# Swapping side chains on a minibinder for a porin family protein

The target is a porin family protein from Gammaproteobacteria, or possibly one domain of it. The site is a largely hydrophobic surface of β-strands with a loop alongside, and the binder, a helical protein of 73 residues, meets it mainly through its third helix.

Target sequence: MAKIKCISVLLLVLTCPFNSFSKQKIAVFLGSPMSGLQYQQDDLRFSLGLKDFGIAFDQTFSVAALLEKPKLAPLYVYLGAQLVDHHKHKVAVRSGIGFQQPFEQIILYAELGPSLYVVEDVDIKLEASLGIKIDF

Starting binder sequence: SLLDYLEKLVDEALKEAENIEDEELREIAKDTLRNLKKFIQIAKKEDDSEEDVAIMGIALTAAVDGVLRINQN

The predicted pose of the binder on its target:
């Protein structure tokens, strides 16, 4: 089937090693709705909430690249989806802006943005996180 | 523009924050909203100096702290 071949090609592209081309980061964060661990490879980010339990997937975009203004290099935007084990607010589209500042071996970051919850009732909440990430 | 609309929303929220009875929560909310307004005002500027970008980062971080404190309660 053509779908199987397309999926196989996509998987091959996604599994290509980029020792010189990919950057990986591990982070610990405090946030709402969740605090936990984060893994980022290039512009794709996965979050695991340990308190409250949840997961999120994001794509990040450099503001400096989007606006062609190199001085804005510390700024980025993110867009993604999240699932949180919570009574009222379980499934959301998440978005926002972040600021990151390197200090020697670590990167401090802060993020703020709206999340649109879509299960049961539609609700918009302002959510935030603060964390430390390490390149490797 | 979107940034003008967001600034107006922040101004309206500042007016509503004055109605918060709890003094500590009221001040946290007002400070959060002031930092968001400052971030938006700098984002509206056409010239992005290194000082302005640093101030945007400080304002965003302070607003994040405010939101986390509010959301804990």
């Amino acid at each position: 089937m053509a779908k199987i071949k397309c999926i196989s090609v996509l998987l091959l592209v996604l599994t290509c090693p980029f020792n010189s081309f990919s950057k990986q980061k591990i982070a610990v964060f405090l946030g709402s709705p969740m605090s936990g661990l984060q893994y980022q490879q290039d512009d794709l980010r996965f979050s695991l909430g340990l308190k409250d339990f949840g997961i999120a997937f994001d794509q990040t975009f450099s503001v400096a690249a989007l606006l062609e203004k190199p001085k804005l290099a510390p700024l980025y935007v993110y867009l993604g989806a999240q699932l949180v084990d919570h009574h009222k607010h379980k499934v959301a589209v998440r978005s926002g802006i972040g600021f990151q500042q390197p200090f020697e071996q670590i990167i401090l970051y802060a993020e703020l943005g709206p999340s649109l919850y879509v299960v049961e009732d539609v609700d918009i909440k302002l959510e935030a996180s603060l964390g430390i990430k390490i390149d490797f | 523009s979107l940034l003008d609309y967001l600034e107006k929303l922040v101004d309206e929220a500042l007016k509503e924050a004055e109605n918060i009875e709890d003094e500590e929560l009221r001040e946290i909310a007002k400070d959060t909203l002031r930092n968001l307004k400052k971030f938006i005002q700098i984002a509206k500027k056409e010239d992005d100096s290194e000082e302005d970008v640093a101030i945007m980062g400080i304002a965003l971080t302070a607003a994040v702290d405010g939101v986390l404190r509010i959301n804990q309660n």

All structures and outcomes here are computed predictions that no experiment has verified. Each design is made from, and compared with, the best one so far, called the template.

## V64S

Binder Val64, in helix 3, sits against the target's Ala110, Glu111, Leu112, Ala128 and Leu130. What happens when it becomes a smaller, polar serine?

The swap is expected to enhance affinity greatly, and this design becomes the template. Ser64 still touches target Leu130 and forms a hydrogen bond to the backbone of target Glu111. The helix probably runs close to the strand here, suiting a short side chain that can pair with a polar backbone group.

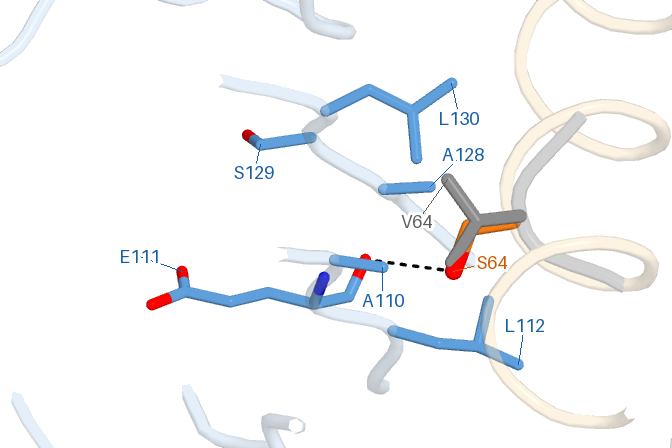
V64S, with the old side chain in gray, the new one in orange and target residues, including Glu111 and Leu130, in blue. These views use one predicted model apiece and draw its polar contacts as dashes; the description keeps to bonds found in a majority of the models.

## T61F/S64H

Binder Thr61 touches target Ala110, one helical turn from Ser64 and its bond to target Glu111. How do phenylalanine at 61 and histidine at 64 fare?

This design is a far poorer predicted binder, with no reliable placement on the target. The rings may crowd the strands, and the serine hydroxyl is gone, but the effects of the two swaps cannot be separated.

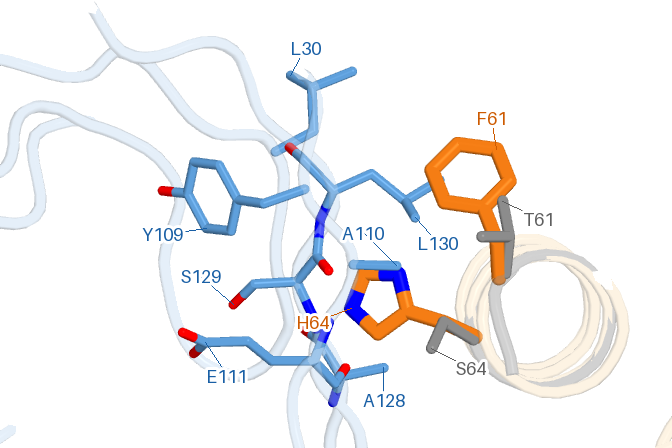
T61F/S64H laid onto the template's pose, near target Ala110, Glu111 and Leu130.

## F39Y

In the binder's second helix, Phe39 rests on target Ile97. Does it matter if tyrosine adds a hydroxyl to the ring?

The addition is computed to be highly unfavorable, and the bound arrangement becomes uncertain. A plausible reason is that the hydroxyl must shed water in a greasy spot without gaining a partner.

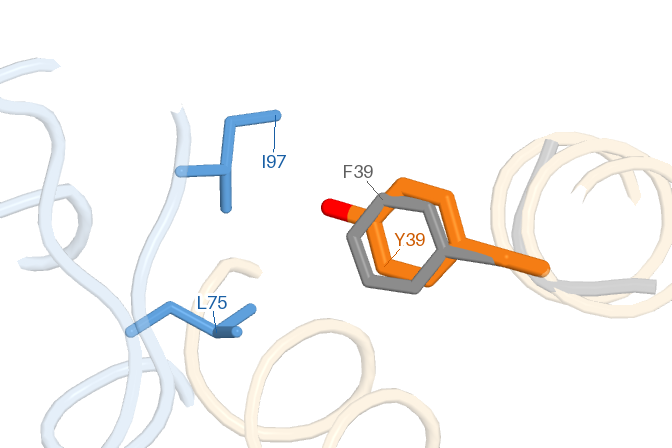
F39Y overlaid on the template's pose, with target Leu75 and Ile97.

## G57A

Binder Gly57, in helix 3, only grazes target Phe99. What does alanine's methyl group do here?

It is expected to reduce affinity sharply, and no dependable complex emerges. Alanine normally stabilizes a helix better than glycine, so the loss suggests a lack of room against the target.

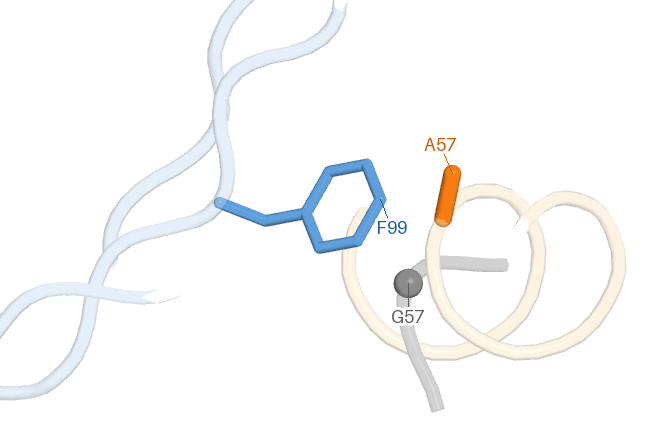
G57A beside target Phe99.

## L68F

Farther along helix 3, binder Leu68 lies across the target's Gly31, Ser32, Ala128 and Leu130. How does phenylalanine compare?

It makes a much poorer predicted binder. Phe68 touches target Leu30 and Gly31 but gives up leucine's other contacts, and binder Ser64 parts from target Leu130. The rigid ring seems unable to settle where leucine does.

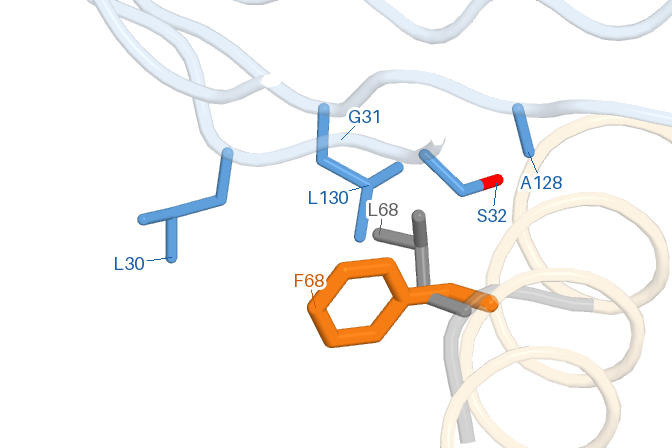
L68F among target Leu30, Gly31, Ser32, Ala128 and Leu130.

## S64L

Binder Ser64 bonds to the backbone of target Glu111 and touches target Leu130. What if hydrophobic leucine takes its place?

Predicted affinity falls steeply, and the binder's position is left in doubt. Leucine's side chain cannot make the hydrogen bond, and its bulk probably holds the helix off the strands.

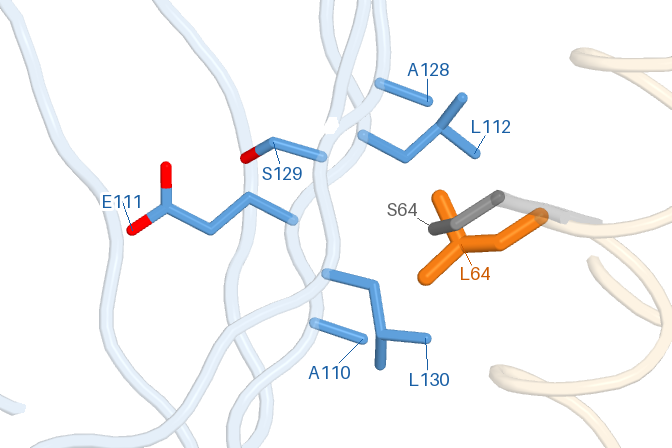
S64L with target Ala110, Glu111, Leu112 and Leu130.

## G57S/T61N

Binder Gly57 brushes target Phe99, while binder Thr61 meets target Ala110. How does a polar pair, serine at 57 and asparagine at 61, perform?

The pair is computed to be strongly unfavorable and yields no trustworthy pose. Serine may run out of room as alanine appears to, although Asn61 could also contribute.

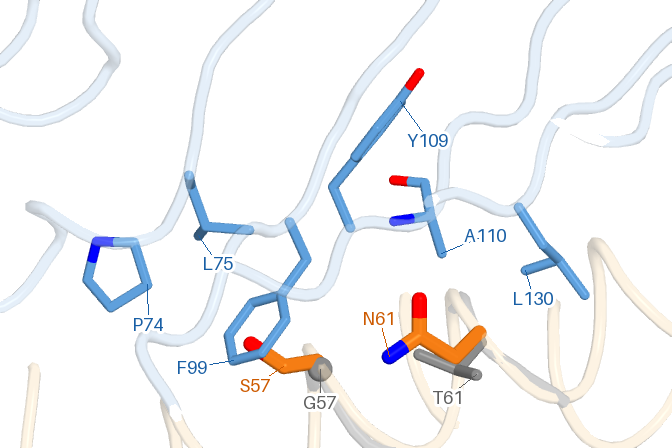
G57S/T61N placed on the template's pose, near target Phe99, Tyr109 and Ala110.

## T61L

What follows when binder Thr61, which leans on target Ala110, alone becomes leucine?

The design is a poorer predicted binder, though the loss is more moderate than the preceding ones. Leu61 still touches target Ala110, and binder Asp48 gains a contact with target Leu72. These contacts do not explain the decline.

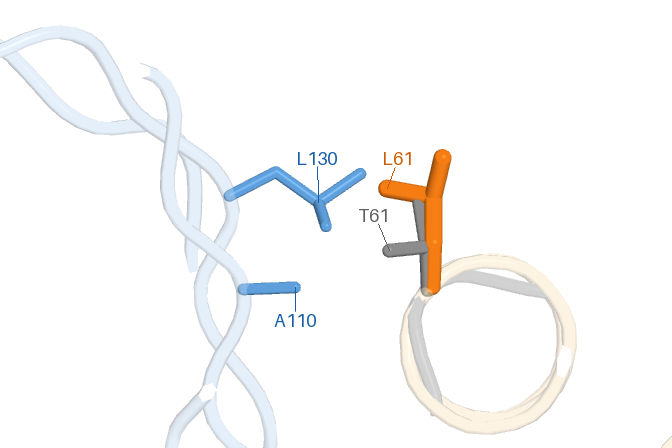
T61L next to target Ala110 and Leu130.

## V67R

Binder Val67, in helix 3, nestles among the target's Leu112, Leu126, Glu127 and Ala128. With both leucines and a glutamate nearby, how does arginine do?

A large loss of affinity is expected, and no clear binding mode remains. Neighboring side chains on a strand point to opposite faces, so target Glu127 may face away, leaving the long, charged arginine in hydrophobic surroundings.

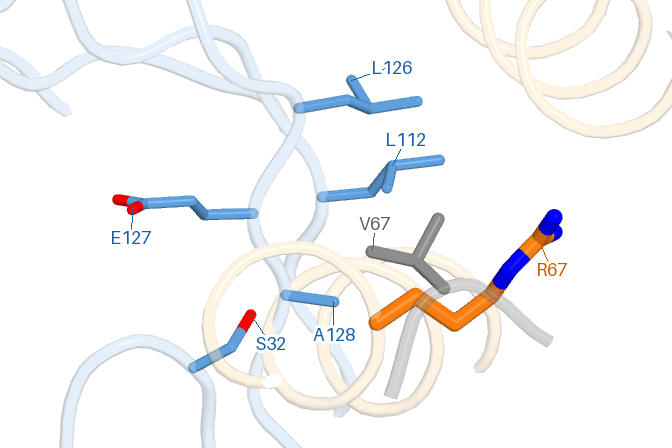
V67R laid over the template's pose, with target Leu112, Leu126, Glu127 and Ala128.

## G57L/N71M

Binder Gly57 skims target Phe99. Near the end of helix 3, binder Asn71 hydrogen bonds to target Ser32 and to the backbone of target Leu126. What comes of leucine at 57 and methionine at 71?

Together they are computed to be very unfavorable, and the complex cannot be modelled with confidence. Crowding at 57, the loss of the amide at 71, or both could be responsible.

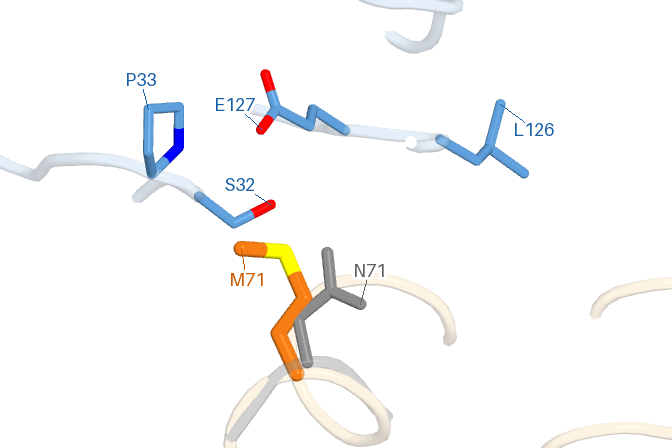
The N71M swap on the template's pose, near target Ser32, Pro33, Leu126 and Glu127.

## G57F

Aromatic rings often stack, and binder Gly57 lies just within reach of target Phe99. What is the effect of a phenylalanine at 57?

The result is a far poorer predicted binder that finds no convincing position. Since even alanine is disfavored here, a ring probably has no space to stack.

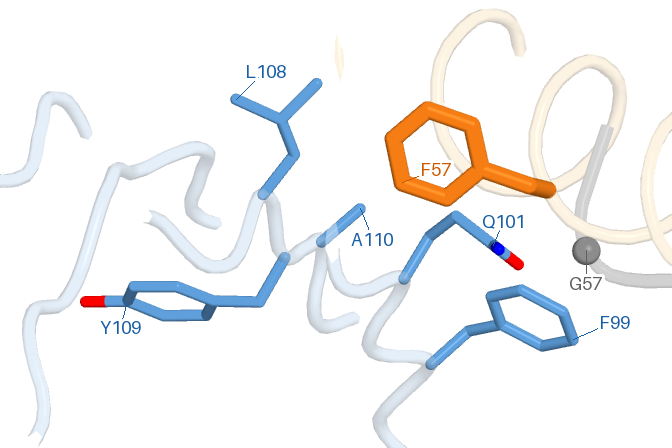
G57F with target Phe99, Gln101, Leu108, Tyr109 and Ala110.

## S64M

Methionine is unbranched and more flexible than leucine. How does it serve in place of binder Ser64, the partner of target Glu111 and Leu130?

This swap is expected to reduce affinity greatly, leaving the interface unresolved. Flexibility apparently cannot make up for added size and a missing hydroxyl.

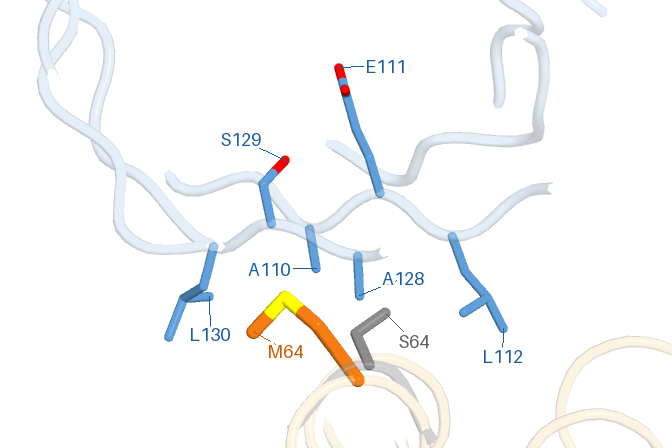
S64M amid target Ala110, Glu111, Leu112, Ala128 and Leu130.

## L68W/N71T

Binder Leu68 covers the target's Gly31, Ser32, Ala128 and Leu130, and binder Asn71 links target Ser32 and Leu126. What if they become tryptophan and threonine, respectively?

Predicted binding is much weaker, with no well-defined pose. Tryptophan may fit badly, as phenylalanine seems to, and threonine may be too short for asparagine's bonds. This design does not tell the two apart.

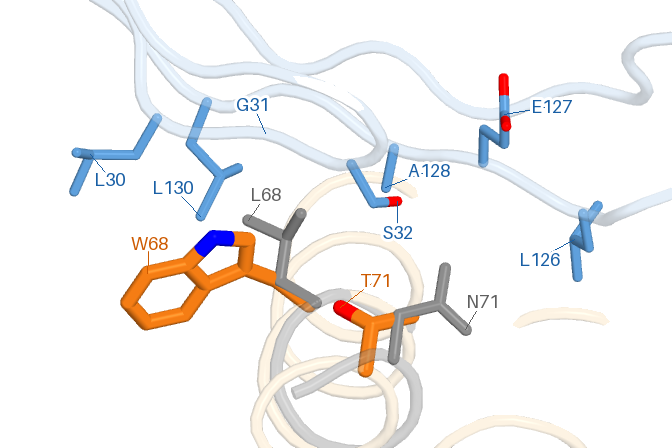
L68W/N71T near target Gly31, Ser32, Leu126 and Leu130.

## N71V

What happens when valine is the only swap, replacing binder Asn71 where it bonds to target Ser32 and Leu126?

Valine is computed to be highly unfavorable. It still touches target Ser32, but the hydrogen bonds vanish and the binder shifts, suggesting that they hold this end of the helix in place.

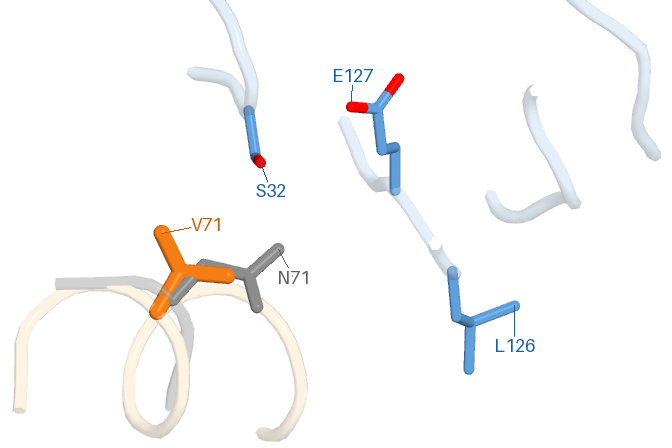
N71V beside target Ser32, Leu126 and Glu127.

## N71Q

Binder Asn71 reaches target Ser32 and the Leu126 backbone with its amide. How does glutamine, with the same group on a longer arm, compare?

It gives a poorer predicted binder, though less severely so than valine. Gln71 stays against target Ser32 without the hydrogen bonds, while binder Asp48 picks up a contact with target Leu72. The amide's reach seems to matter along with its chemistry.

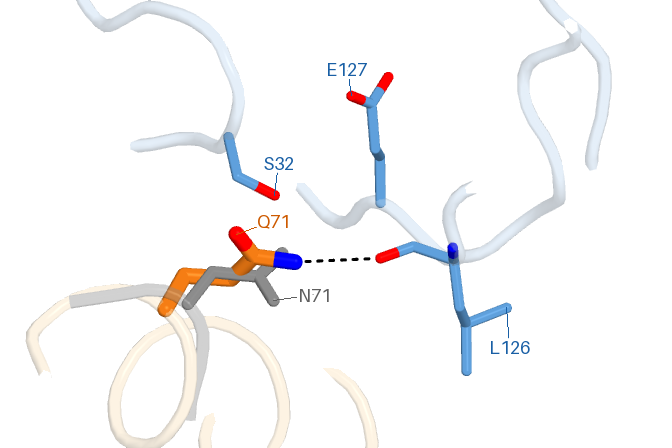
N71Q with target Ser32, Leu126 and Glu127.

## D48P

In the template, which still carries only V64S, Asp48 sits in a binder loop and touches target Lys69. What does proline do there?

Proline is expected to enhance affinity, and the swap is carried forward. Pro48 only brushes target Lys71 and Leu72, but binder Glu46 gains a backbone hydrogen bond to target Lys69. The benefit may be indirect: proline restricts the backbone and could steady the loop in a useful shape.

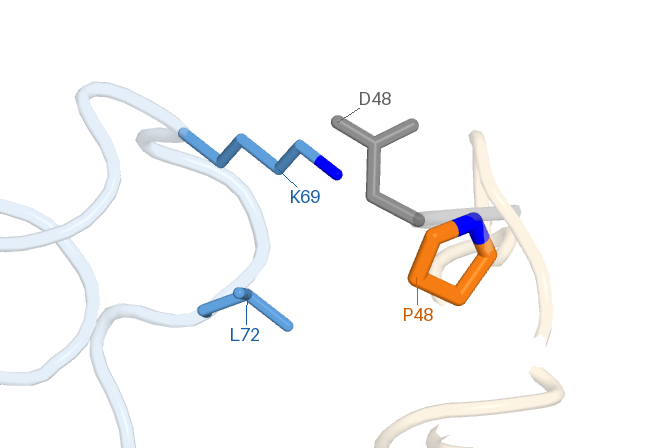
D48P near target Lys69 and Leu72.

## L68I/Q72N

Binder Leu68 contacts the target's Gly31, Ser32, Ala128 and Leu130, whereas binder Gln72, at the tip of helix 3, has no lasting target contact. How do isoleucine at 68 and asparagine at 72 fare?

The pair is computed to be favorable and joins the template. Ile68 keeps target Gly31, Ala128 and Leu130 and trades Ser32 for Ser129, while Asn72 hydrogen bonds to the backbone of target Gly31. A closer fit, the new bond or both may account for the gain.

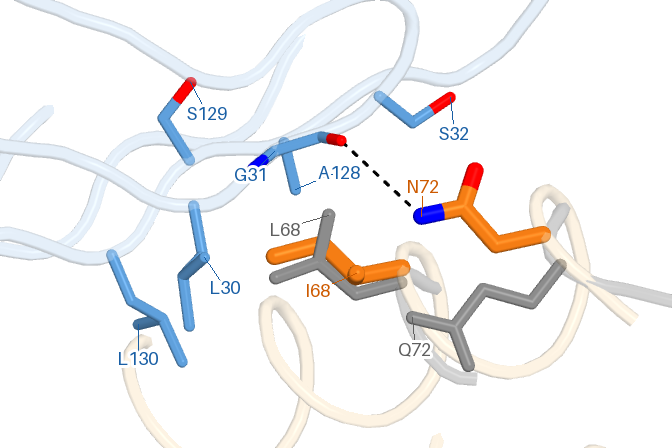
L68I/Q72N among target Gly31, Ser32, Ala128, Ser129 and Leu130.

## V64S/D48P/L68I/Q72N

The best design overall combines these four swaps. It is a far better predicted binder than the start, and its interface is modelled with confidence.

Final binder sequence: SLLDYLEKLVDEALKEAENIEDEELREIAKDTLRNLKKFIQIAKKEDPSEEDVAIMGIALTAASDGVIRINNN

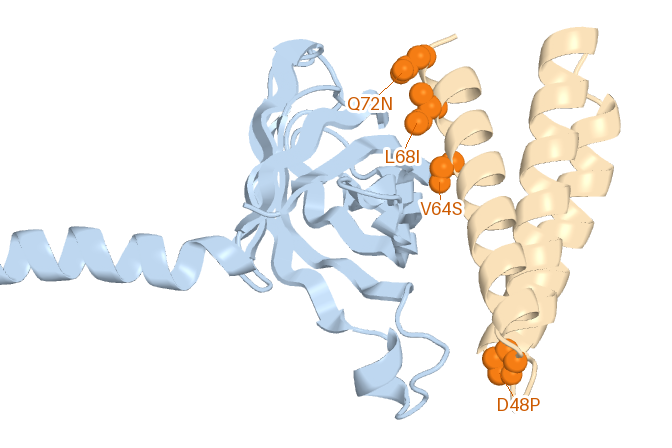
The final complex, with the target in pale blue, the binder in pale orange and side chains that differ from the start as orange spheres.

## What this target wants from a binder

The predictions favor a helix lying close against the strands, with compact hydrophobic side chains between them. Binder Leu60 covers target Ile97, Gly98, Phe99 and Leu112, and binder Val67 and Ile68 flank target Ala128. The binder's Phe39, Val53 and Met56 extend this surface toward target Pro74 and Leu75, although positions 53, 56 and 60 are never varied.

They also favor short polar side chains that reach the target's backbone: serine at binder position 64 for Glu111, and asparagine at 71 for Leu126, with a further bond to target Ser32. Binder Asn72 follows this pattern at target Gly31, but is tested only alongside Ile68. In the binder loop, proline is preferred at 48, with Glu46 bonding to target Lys69 and Asp47 forming a salt bridge with target Lys71.

On the binder, the modelled results argue for keeping glycine at 57 and threonine at 61. They argue against tyrosine at 39, bulk at 64, arginine at 67, aromatic rings at 68 and swaps at 71 that give up asparagine's hydrogen bonds.